Biochemist: The target is the molybdenum cofactor biosynthesis protein MoaD from Prochlorococcus: MESEKSNKIKVVLLSSIAEDLGWNEKFLTIEGSQMKVFSVWKLINSKLPQDNIIVSINQEITDMDAKINPNDEVAFMPMFTGG

The starting design is a 65-residue minibinder: LSRGERRMAIRQIRMIIAEVERKLRAVEEALARAEGGERERLRRLKREYESQLRTLRRILRRFMQ

Predicted starting complex, target first:
Amino acid sequence: MESEKSNKIKVVLLSSIAEDLGWNEKFLTIEGSQMKVFSVWKLINSKLPQDNIIVSINQEITDMDAKINPNDEVAFMPMFTGG
Amino acid sequence: LSRGERRMAIRQIRMIIAEVERKLRAVEEALARAEGGERERLRRLKREYESQLRTLRRILRRFMQ
Repeated sequence: MESEKSNKIKVVLLSSIAEDLGWNEKFLTIEGSQMKVFSVWKLINSKLPQDNIIVSINQEITDMDAKINPNDEVAFMPMFTGG
Repeated sequence: LSRGERRMAIRQIRMIIAEVERKLRAVEEALARAEGGERERLRRLKREYESQLRTLRRILRRFMQ
């Protein structure tokens, strides 16, 4: 209750994304009313391309255009290509 | 999501799970031989992979419901 007004989200990196960025989980403070998944991706990553990234919010697969709310859990994971 | 898109997403999540499981097994094998600070590093890495698997399995369960 006292912490429910947090402007924070939990960001989880999976598989090679975690290895490339060097961490697994962080809490980030979100600001502004129009935060989207790609906004978070830009904050945490300055080098990796946006192609071939699977994203989820609260365990539901979505896309980079999805809106993020306080207390959401956002996960980034690689899409395996080829075959 | 279309049926094809849903099936592809499930396949991708399972492939990621398999990869993280392989890495976890490698860490567990390395722990058997590790000494000093390498042991501490590997224990942290093990916990990270275990946490990743919990997240991935939750995502997979959501798709199966």

How does it sit?

Structural biologist: Two helices lie against the target. From the first, Gln12, Met15, Ile16 and Glu19 gather around target Phe80, while Lys23 forms a salt bridge with the target's own Glu19. From the second, Thr55, Leu56, Ile59 and Phe63 cover target Leu14 and Ile61, and Gln52 hydrogen-bonds to the backbone of target Ser15. Every structure and effect on binding discussed here is computed rather than measured.

Biochemist: With that as the reference, what do p.Ile13Thr and p.Ile16Val do?

Structural biologist: In the first helix, Ile13 grazes target Ile61 and Met77, and Ile16 rests against target Met77, Pro78 and Phe80. The pair is predicted to stabilize the complex and becomes the reference. Both smaller residues keep those contacts, and binder Leu56 now reaches target Met77. Less bulk may let the helices settle closer, though neither mutation can be credited alone.

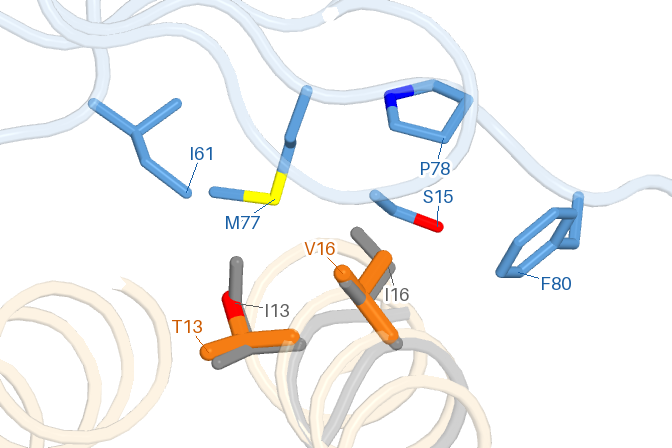
Mutations p.Ile13Thr and p.Ile16Val, old side chains gray and new ones orange, with target Ser15, Ile61, Met77, Pro78 and Phe80 in blue. Each close-up shows one of several predicted models, with close polar atoms joined by dashes; the text goes by what most predictions agree on, which may be fewer bonds.

Biochemist: What about p.Lys23Asn with p.Leu56Arg?

Structural biologist: Lys23 pairs with target Glu19, and Leu56 lies on target Leu14 and Met77. This design is predicted to weaken binding greatly, so the reference stands. No reliable pose emerges, but losing a salt bridge while pushing a charge into a hydrophobic patch is plausibly costly.

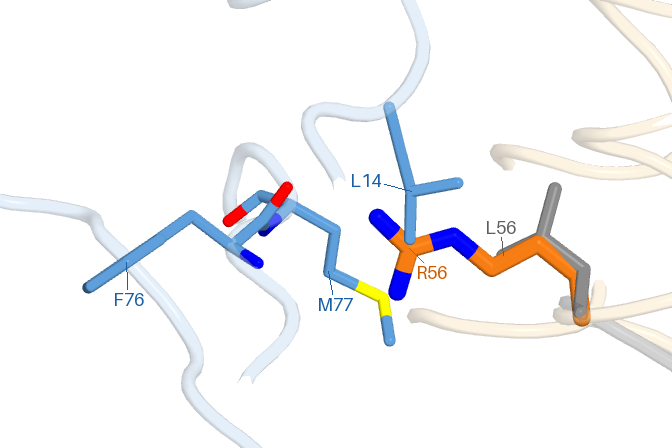
Mutation p.Leu56Arg overlaid on the reference pose, near target Leu14, Phe76 and Met77.

Biochemist: And p.Glu19Asp with p.Leu56Phe?

Structural biologist: Binder Glu19 leans on target Phe80, and Leu56 on target Leu14 and Met77. The mutations are predicted to destabilize the complex severely and are dropped. The binder's placement is uncertain. Phenylalanine is hydrophobic, but its ring may not fit leucine's space.

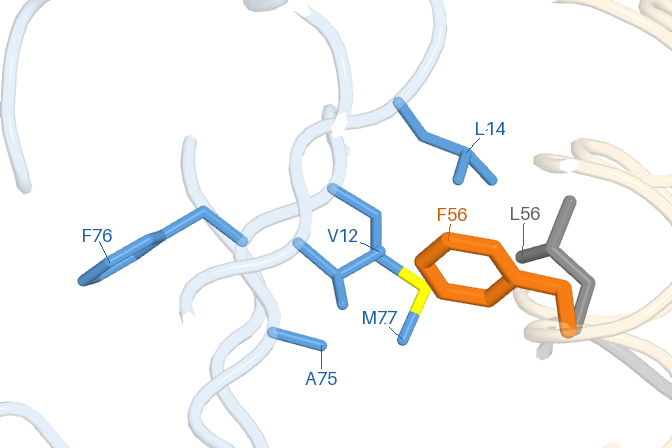
Mutation p.Leu56Phe among target Val12, Leu14, Ala75, Phe76 and Met77.

Biochemist: How do p.Gln12His and p.Arg58Tyr fare?

Structural biologist: Gln12 nestles against target Ile54, Met79 and Phe80, hydrogen-bonding to the Phe80 backbone. Arg58, in the second helix, skims target Gln59. Binding is predicted to weaken sharply, and neither is kept. Without a dependable pose, I can only suggest that histidine's ring fails to reproduce the amide's bonding geometry.

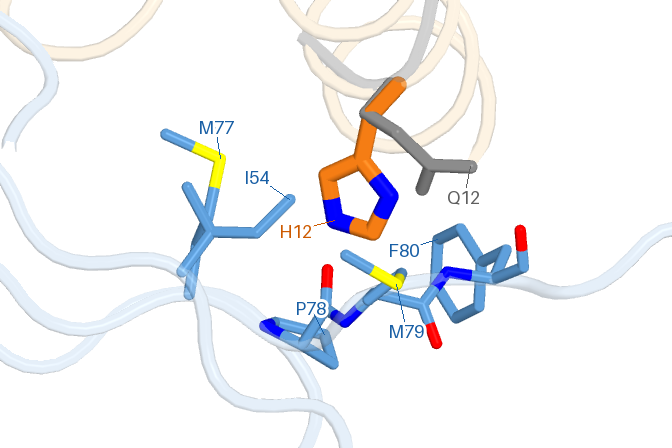
Mutation p.Gln12His overlaid on the reference pose, near target Ile54, Met79 and Phe80.

Biochemist: What happens with p.Glu48Arg and p.Arg58Gln?

Structural biologist: Both second-helix residues make only glancing contact, Glu48 with target Asn24 and Arg58 with target Gln59. Predicted binding is essentially unchanged, so the reference stays. Each replacement sits more fully against its partner, but binder Gln52 loses its hydrogen bond to target Asn24. These small effects may cancel.

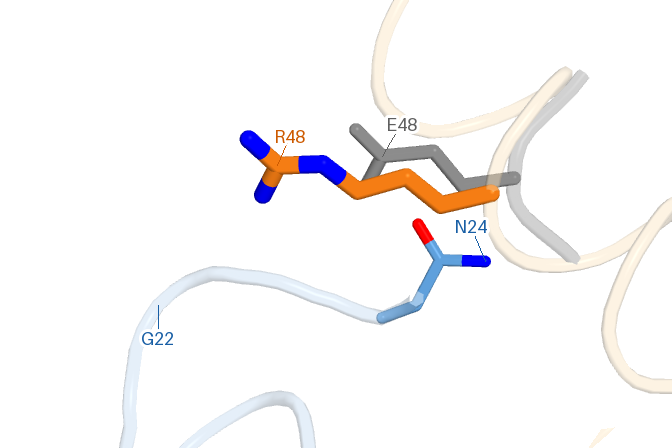
Mutation p.Glu48Arg beside target Gly22 and Asn24.

Biochemist: And p.Met8Phe with p.Glu48Ser?

Structural biologist: Met8, early in the first helix, contacts target Met79, and Glu48 brushes target Asn24. Together they are predicted to strengthen binding, and both enter the reference. Phe8 stays on target Met79, while Ser48 takes over from binder Gln52 in hydrogen-bonding to target Asn24. Aromatic rings pair well with methionine, and a short hydroxyl suits a nearby amide, so either could help.

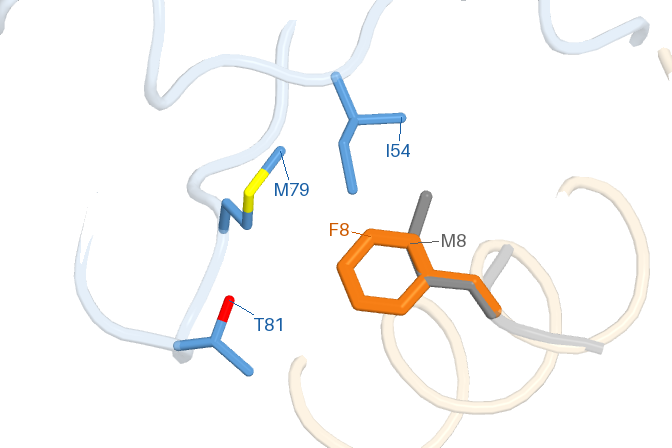
Mutation p.Met8Phe with target Ile54, Met79 and Thr81.

Biochemist: What of p.Glu19Phe and p.Lys23Tyr?

Structural biologist: Binder Glu19 touches target Phe80, and Lys23 lies along target Glu19 in a salt bridge. A large destabilization of the complex is predicted, and the pair is discarded. There is no trustworthy pose, but tyrosine cannot replace the positive charge, and two rings may crowd this polar edge.

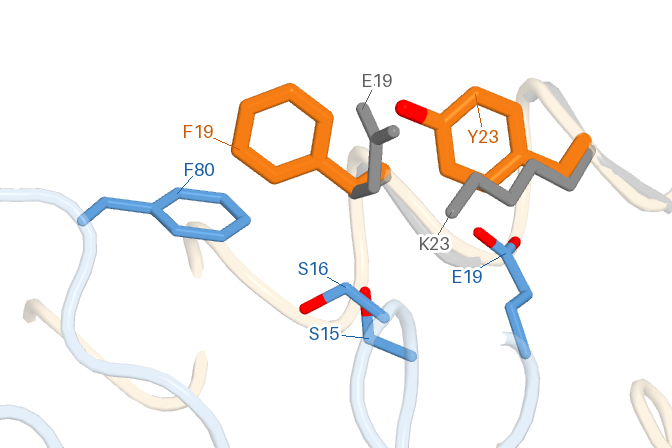
Mutations p.Glu19Phe and p.Lys23Tyr overlaid on the reference pose, near target Ser15, Ser16, Glu19 and Phe80.

Biochemist: How about p.Gln52Asn with p.Ile59Val?

Structural biologist: Gln52 contacts target Leu14 and Asn24 and bonds to the Ser15 backbone. Ile59 covers target Gln59, Ile61 and Met77. Shortening both is predicted to weaken binding drastically, so the reference holds. No clear arrangement results. Asparagine may fall short of the backbone, and valine may leave a gap.

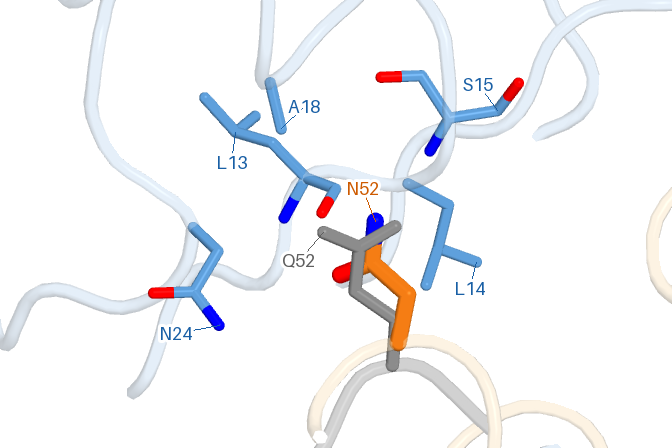
Mutation p.Gln52Asn near target Leu14, Ser15 and Asn24.

Biochemist: What do p.Glu19Asp and p.Phe63Leu give?

Structural biologist: Binder Glu19 rests on target Phe80, and Phe63, near the second helix's end, on target Ile61. This combination is predicted to stabilize the complex and becomes the reference. Both contacts persist, and Asp19 adds a hydrogen bond to target Ser15, although binder Ala9 leaves target Ile61. The new bond or leucine's fit could be responsible. Since aspartate is tolerated here, its earlier partner, p.Leu56Phe, probably explains that design's loss.

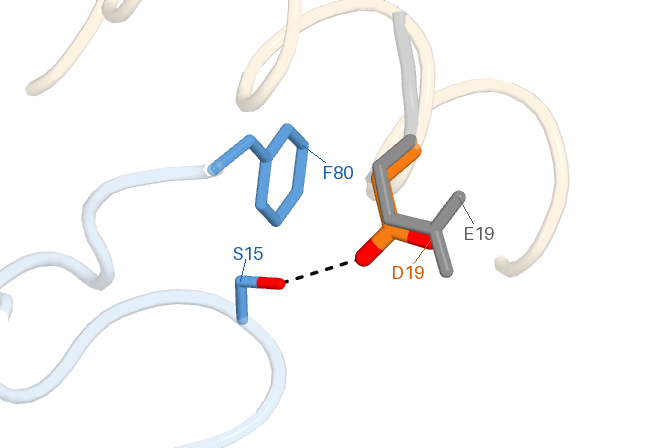
Mutation p.Glu19Asp with target Ser15 and Phe80.

Biochemist: And p.Gln52Tyr with p.Arg58Gln?

Structural biologist: Gln52 holds the backbone of target Ser15, beside Leu14 and Asn24, and Arg58 now lies against target Gln59. The prediction is much weaker binding, so neither carries forward. Gln58 keeps its contact. Tyr52 spreads over target Leu14, Ser15, Ala18 and Asn24 and bonds to Asn24, but the backbone bond disappears. Binder Val16, Lys23 and Thr55 also lose packing against target Met77, Glu19 and Val12, respectively, suggesting that the ring displaces its neighbours.

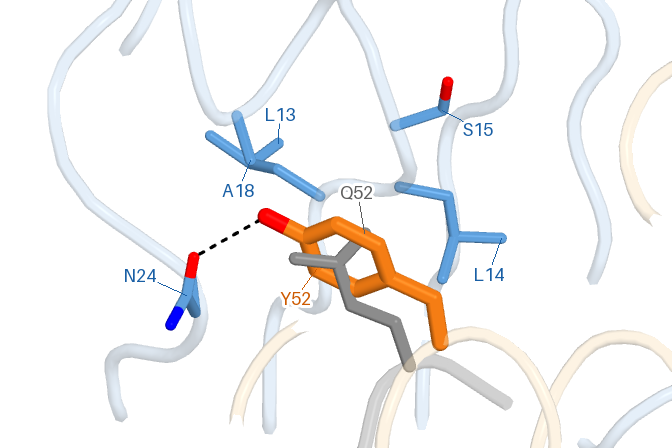
Mutation p.Gln52Tyr among target Leu14, Ser15, Ala18 and Asn24.

Biochemist: What about p.Glu5Gln and p.Met64Gln?

Structural biologist: Glu5 and Met64 lie near the binder's ends, without lasting target contact. Predicted stability stays level, and the reference is retained. Neither glutamine engages the target, which probably explains it.

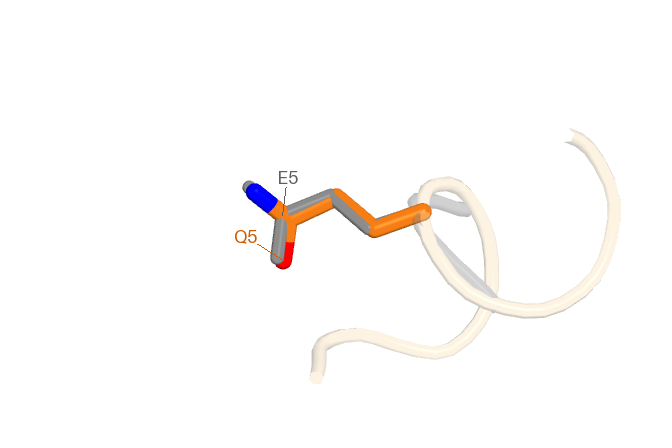
Mutation p.Glu5Gln, with no target residue near enough to draw.

Biochemist: How does p.Gln12Tyr with p.Gln52Leu do?

Structural biologist: Gln12 bonds to the target backbone at Phe80 and Gln52 at Ser15, each also fitting against nearby side chains. Replacing both is predicted to destabilize the complex greatly, and the design is set aside. Its pose is unresolved, but losing both amides plausibly removes an anchor from each helix.

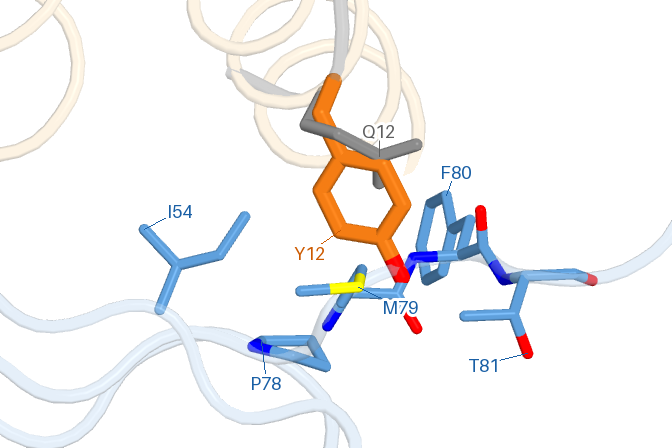
Mutation p.Gln12Tyr overlaid on the reference pose, near target Ile54, Met79 and Phe80.

Biochemist: And p.Gln12Asn with p.Asp19Glu?

Structural biologist: Gln12 meets target Ile54, Met79 and Phe80, while Asp19 bonds to target Ser15 and touches Phe80. Binding is predicted to hold steady, leaving the reference in place. Asn12 keeps glutamine's contacts and adds a bond to the backbone of target Pro78, whereas binder Glu19 merely grazes target Ser15. Target Met77 trades binder Val16 for Thr13. The shorter amide seems acceptable, though gains and losses may offset.

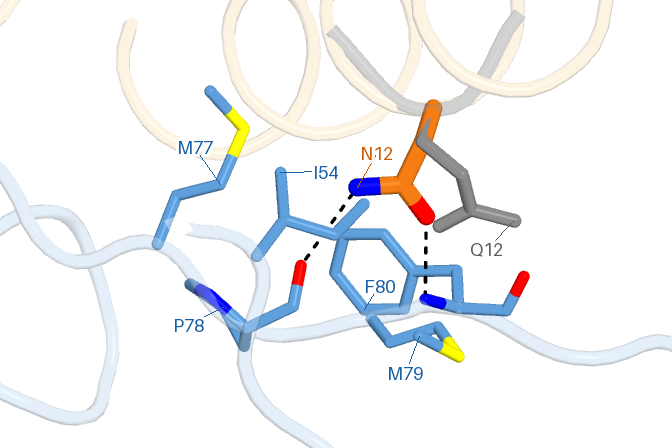
Mutation p.Gln12Asn with target Ile54, Pro78, Met79 and Phe80.

Biochemist: What follows from p.Asp19Ser and p.Lys23Arg?

Structural biologist: Asp19 contacts target Ser15 and Phe80, and Lys23 pairs with target Glu19. No appreciable change in binding is predicted, so neither is adopted. Arg23 preserves the salt bridge, while Ser19 only brushes target Ser15. Either positive residue apparently serves, and aspartate's hydrogen bond looks dispensable here.

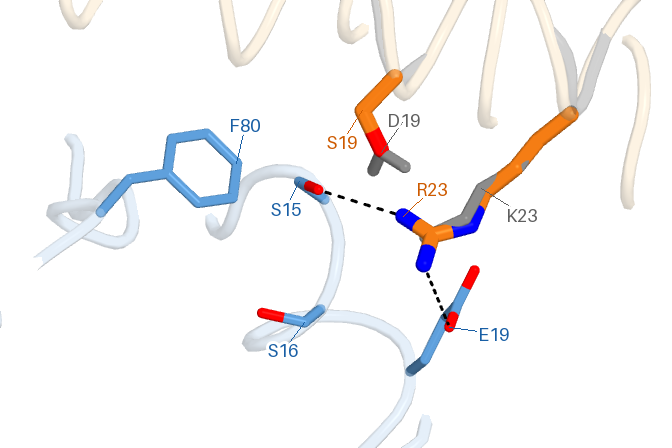
Mutations p.Asp19Ser and p.Lys23Arg near target Ser15, Ser16, Glu19 and Phe80.

Biochemist: What about p.Ser51Thr with p.Arg58Lys?

Structural biologist: On the second helix, Ser51 hydrogen-bonds to target Glu25, and Arg58 leans on target Gln59. The complex is predicted to be about as stable, and the reference remains. Thr51 loses the bond and skims target Asn24 and Glu25, Lys58 keeps its contact, and binder Ala9 regains target Ile61. These peripheral positions appear forgiving.

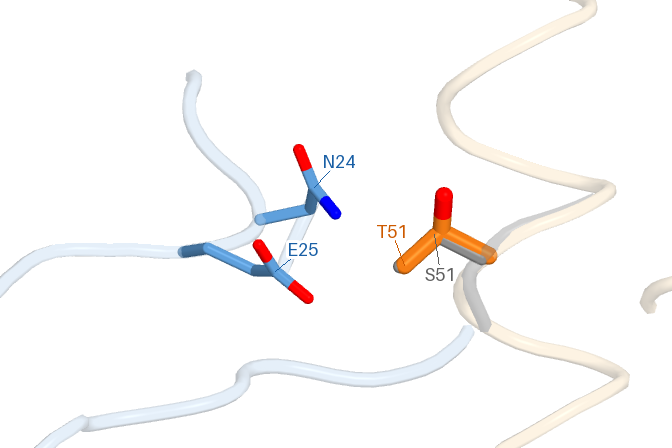
Mutation p.Ser51Thr beside target Asn24 and Glu25.

Biochemist: And p.Tyr49Lys with p.Leu56Tyr?

Structural biologist: Tyr49, on the second helix, hydrogen-bonds to target Glu19, and Leu56 covers target Leu14 and Met77. The pair is predicted to weaken binding severely and is dropped. The binder cannot be placed reliably. A ring at position 56 may again be too bulky, though losing Tyr49 could also matter.

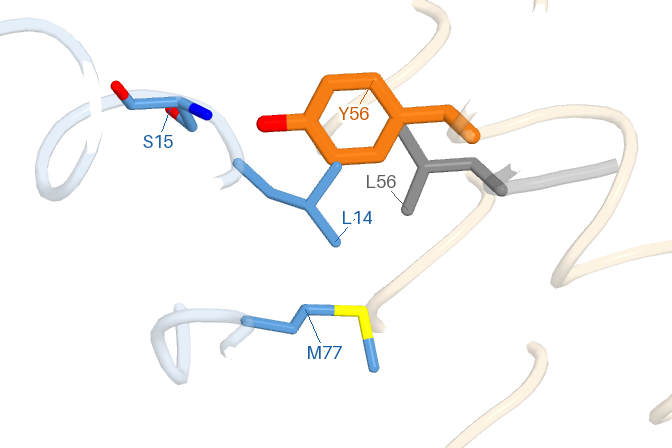
Mutation p.Leu56Tyr with target Leu14, Ser15 and Met77.

Biochemist: How do p.Thr13Asn and p.Leu56Met fare?

Structural biologist: Thr13 lightly touches target Met77, and Leu56 spans target Leu14 and Met77. They are predicted to destabilize the complex, plainly but less than the other designs altering Leu56, and are not kept. Asn13 still grazes target Met77, but Met56 retains only target Leu14. Binder Ile59 loses target Met77, and Arg58 loses target Gln59. Branched leucine may fill this site better than flexible methionine.

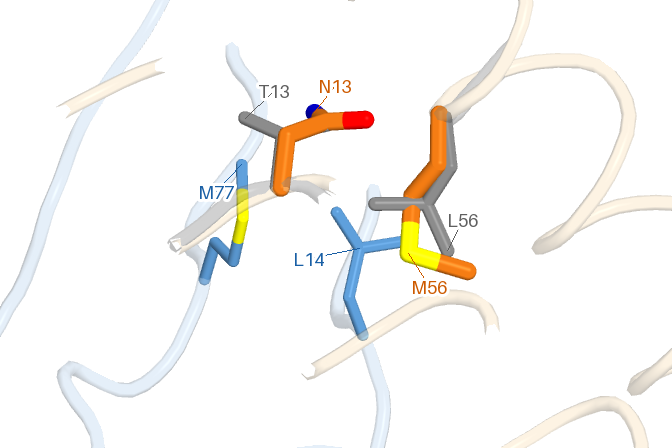
Mutations p.Thr13Asn and p.Leu56Met near target Leu14 and Met77.

Biochemist: Which design is best overall?

Structural biologist: The one carrying p.Met8Phe, p.Ile13Thr, p.Ile16Val, p.Glu19Asp, p.Glu48Ser and p.Phe63Leu: LSRGERRFAIRQTRMVIADVERKLRAVEEALARAEGGERERLRRLKRSYESQLRTLRRILRRLMQ

Together these mutations are predicted to strengthen binding greatly over the start, and the interface is modelled with confidence.

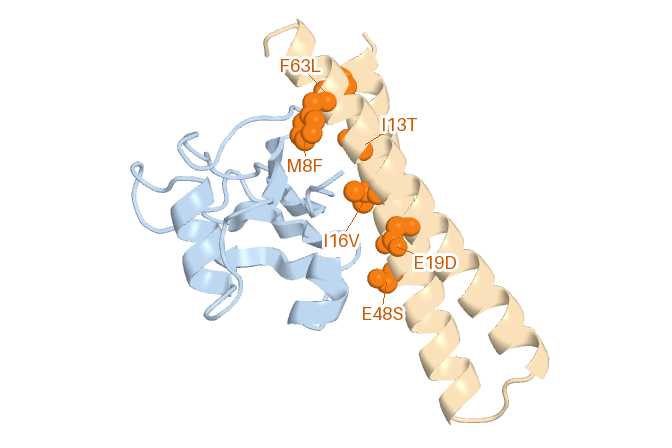
The whole final complex, target pale blue and binder pale orange, with side chains that differ from the start as orange spheres.

Biochemist: So what does this target want from a binder?

Structural biologist: The mutations come in pairs, so individual roles are inferences. The predictions favor a closely fitted hydrophobic centre, with binder Val16, Leu56, Ile59 and Leu63 over target Leu14, Ile61 and Met77, and binder Phe8 on target Met79. They favor amides that reach the target backbone: glutamine or asparagine at binder position 12 for Phe80, and glutamine at 52 for Ser15. At the rim, they favor lysine or arginine at binder position 23 facing target Glu19, and accommodate short polar residues at 19 and 48. Binder positions 5, 51, 58 and 64 tolerate modest polar substitutions.

The changes to avoid, on these predictions, are rings, charge or even methionine at binder position 56, rings at 12, replacing Gln52, and swapping the charged residues at 19 and 23 for aromatics.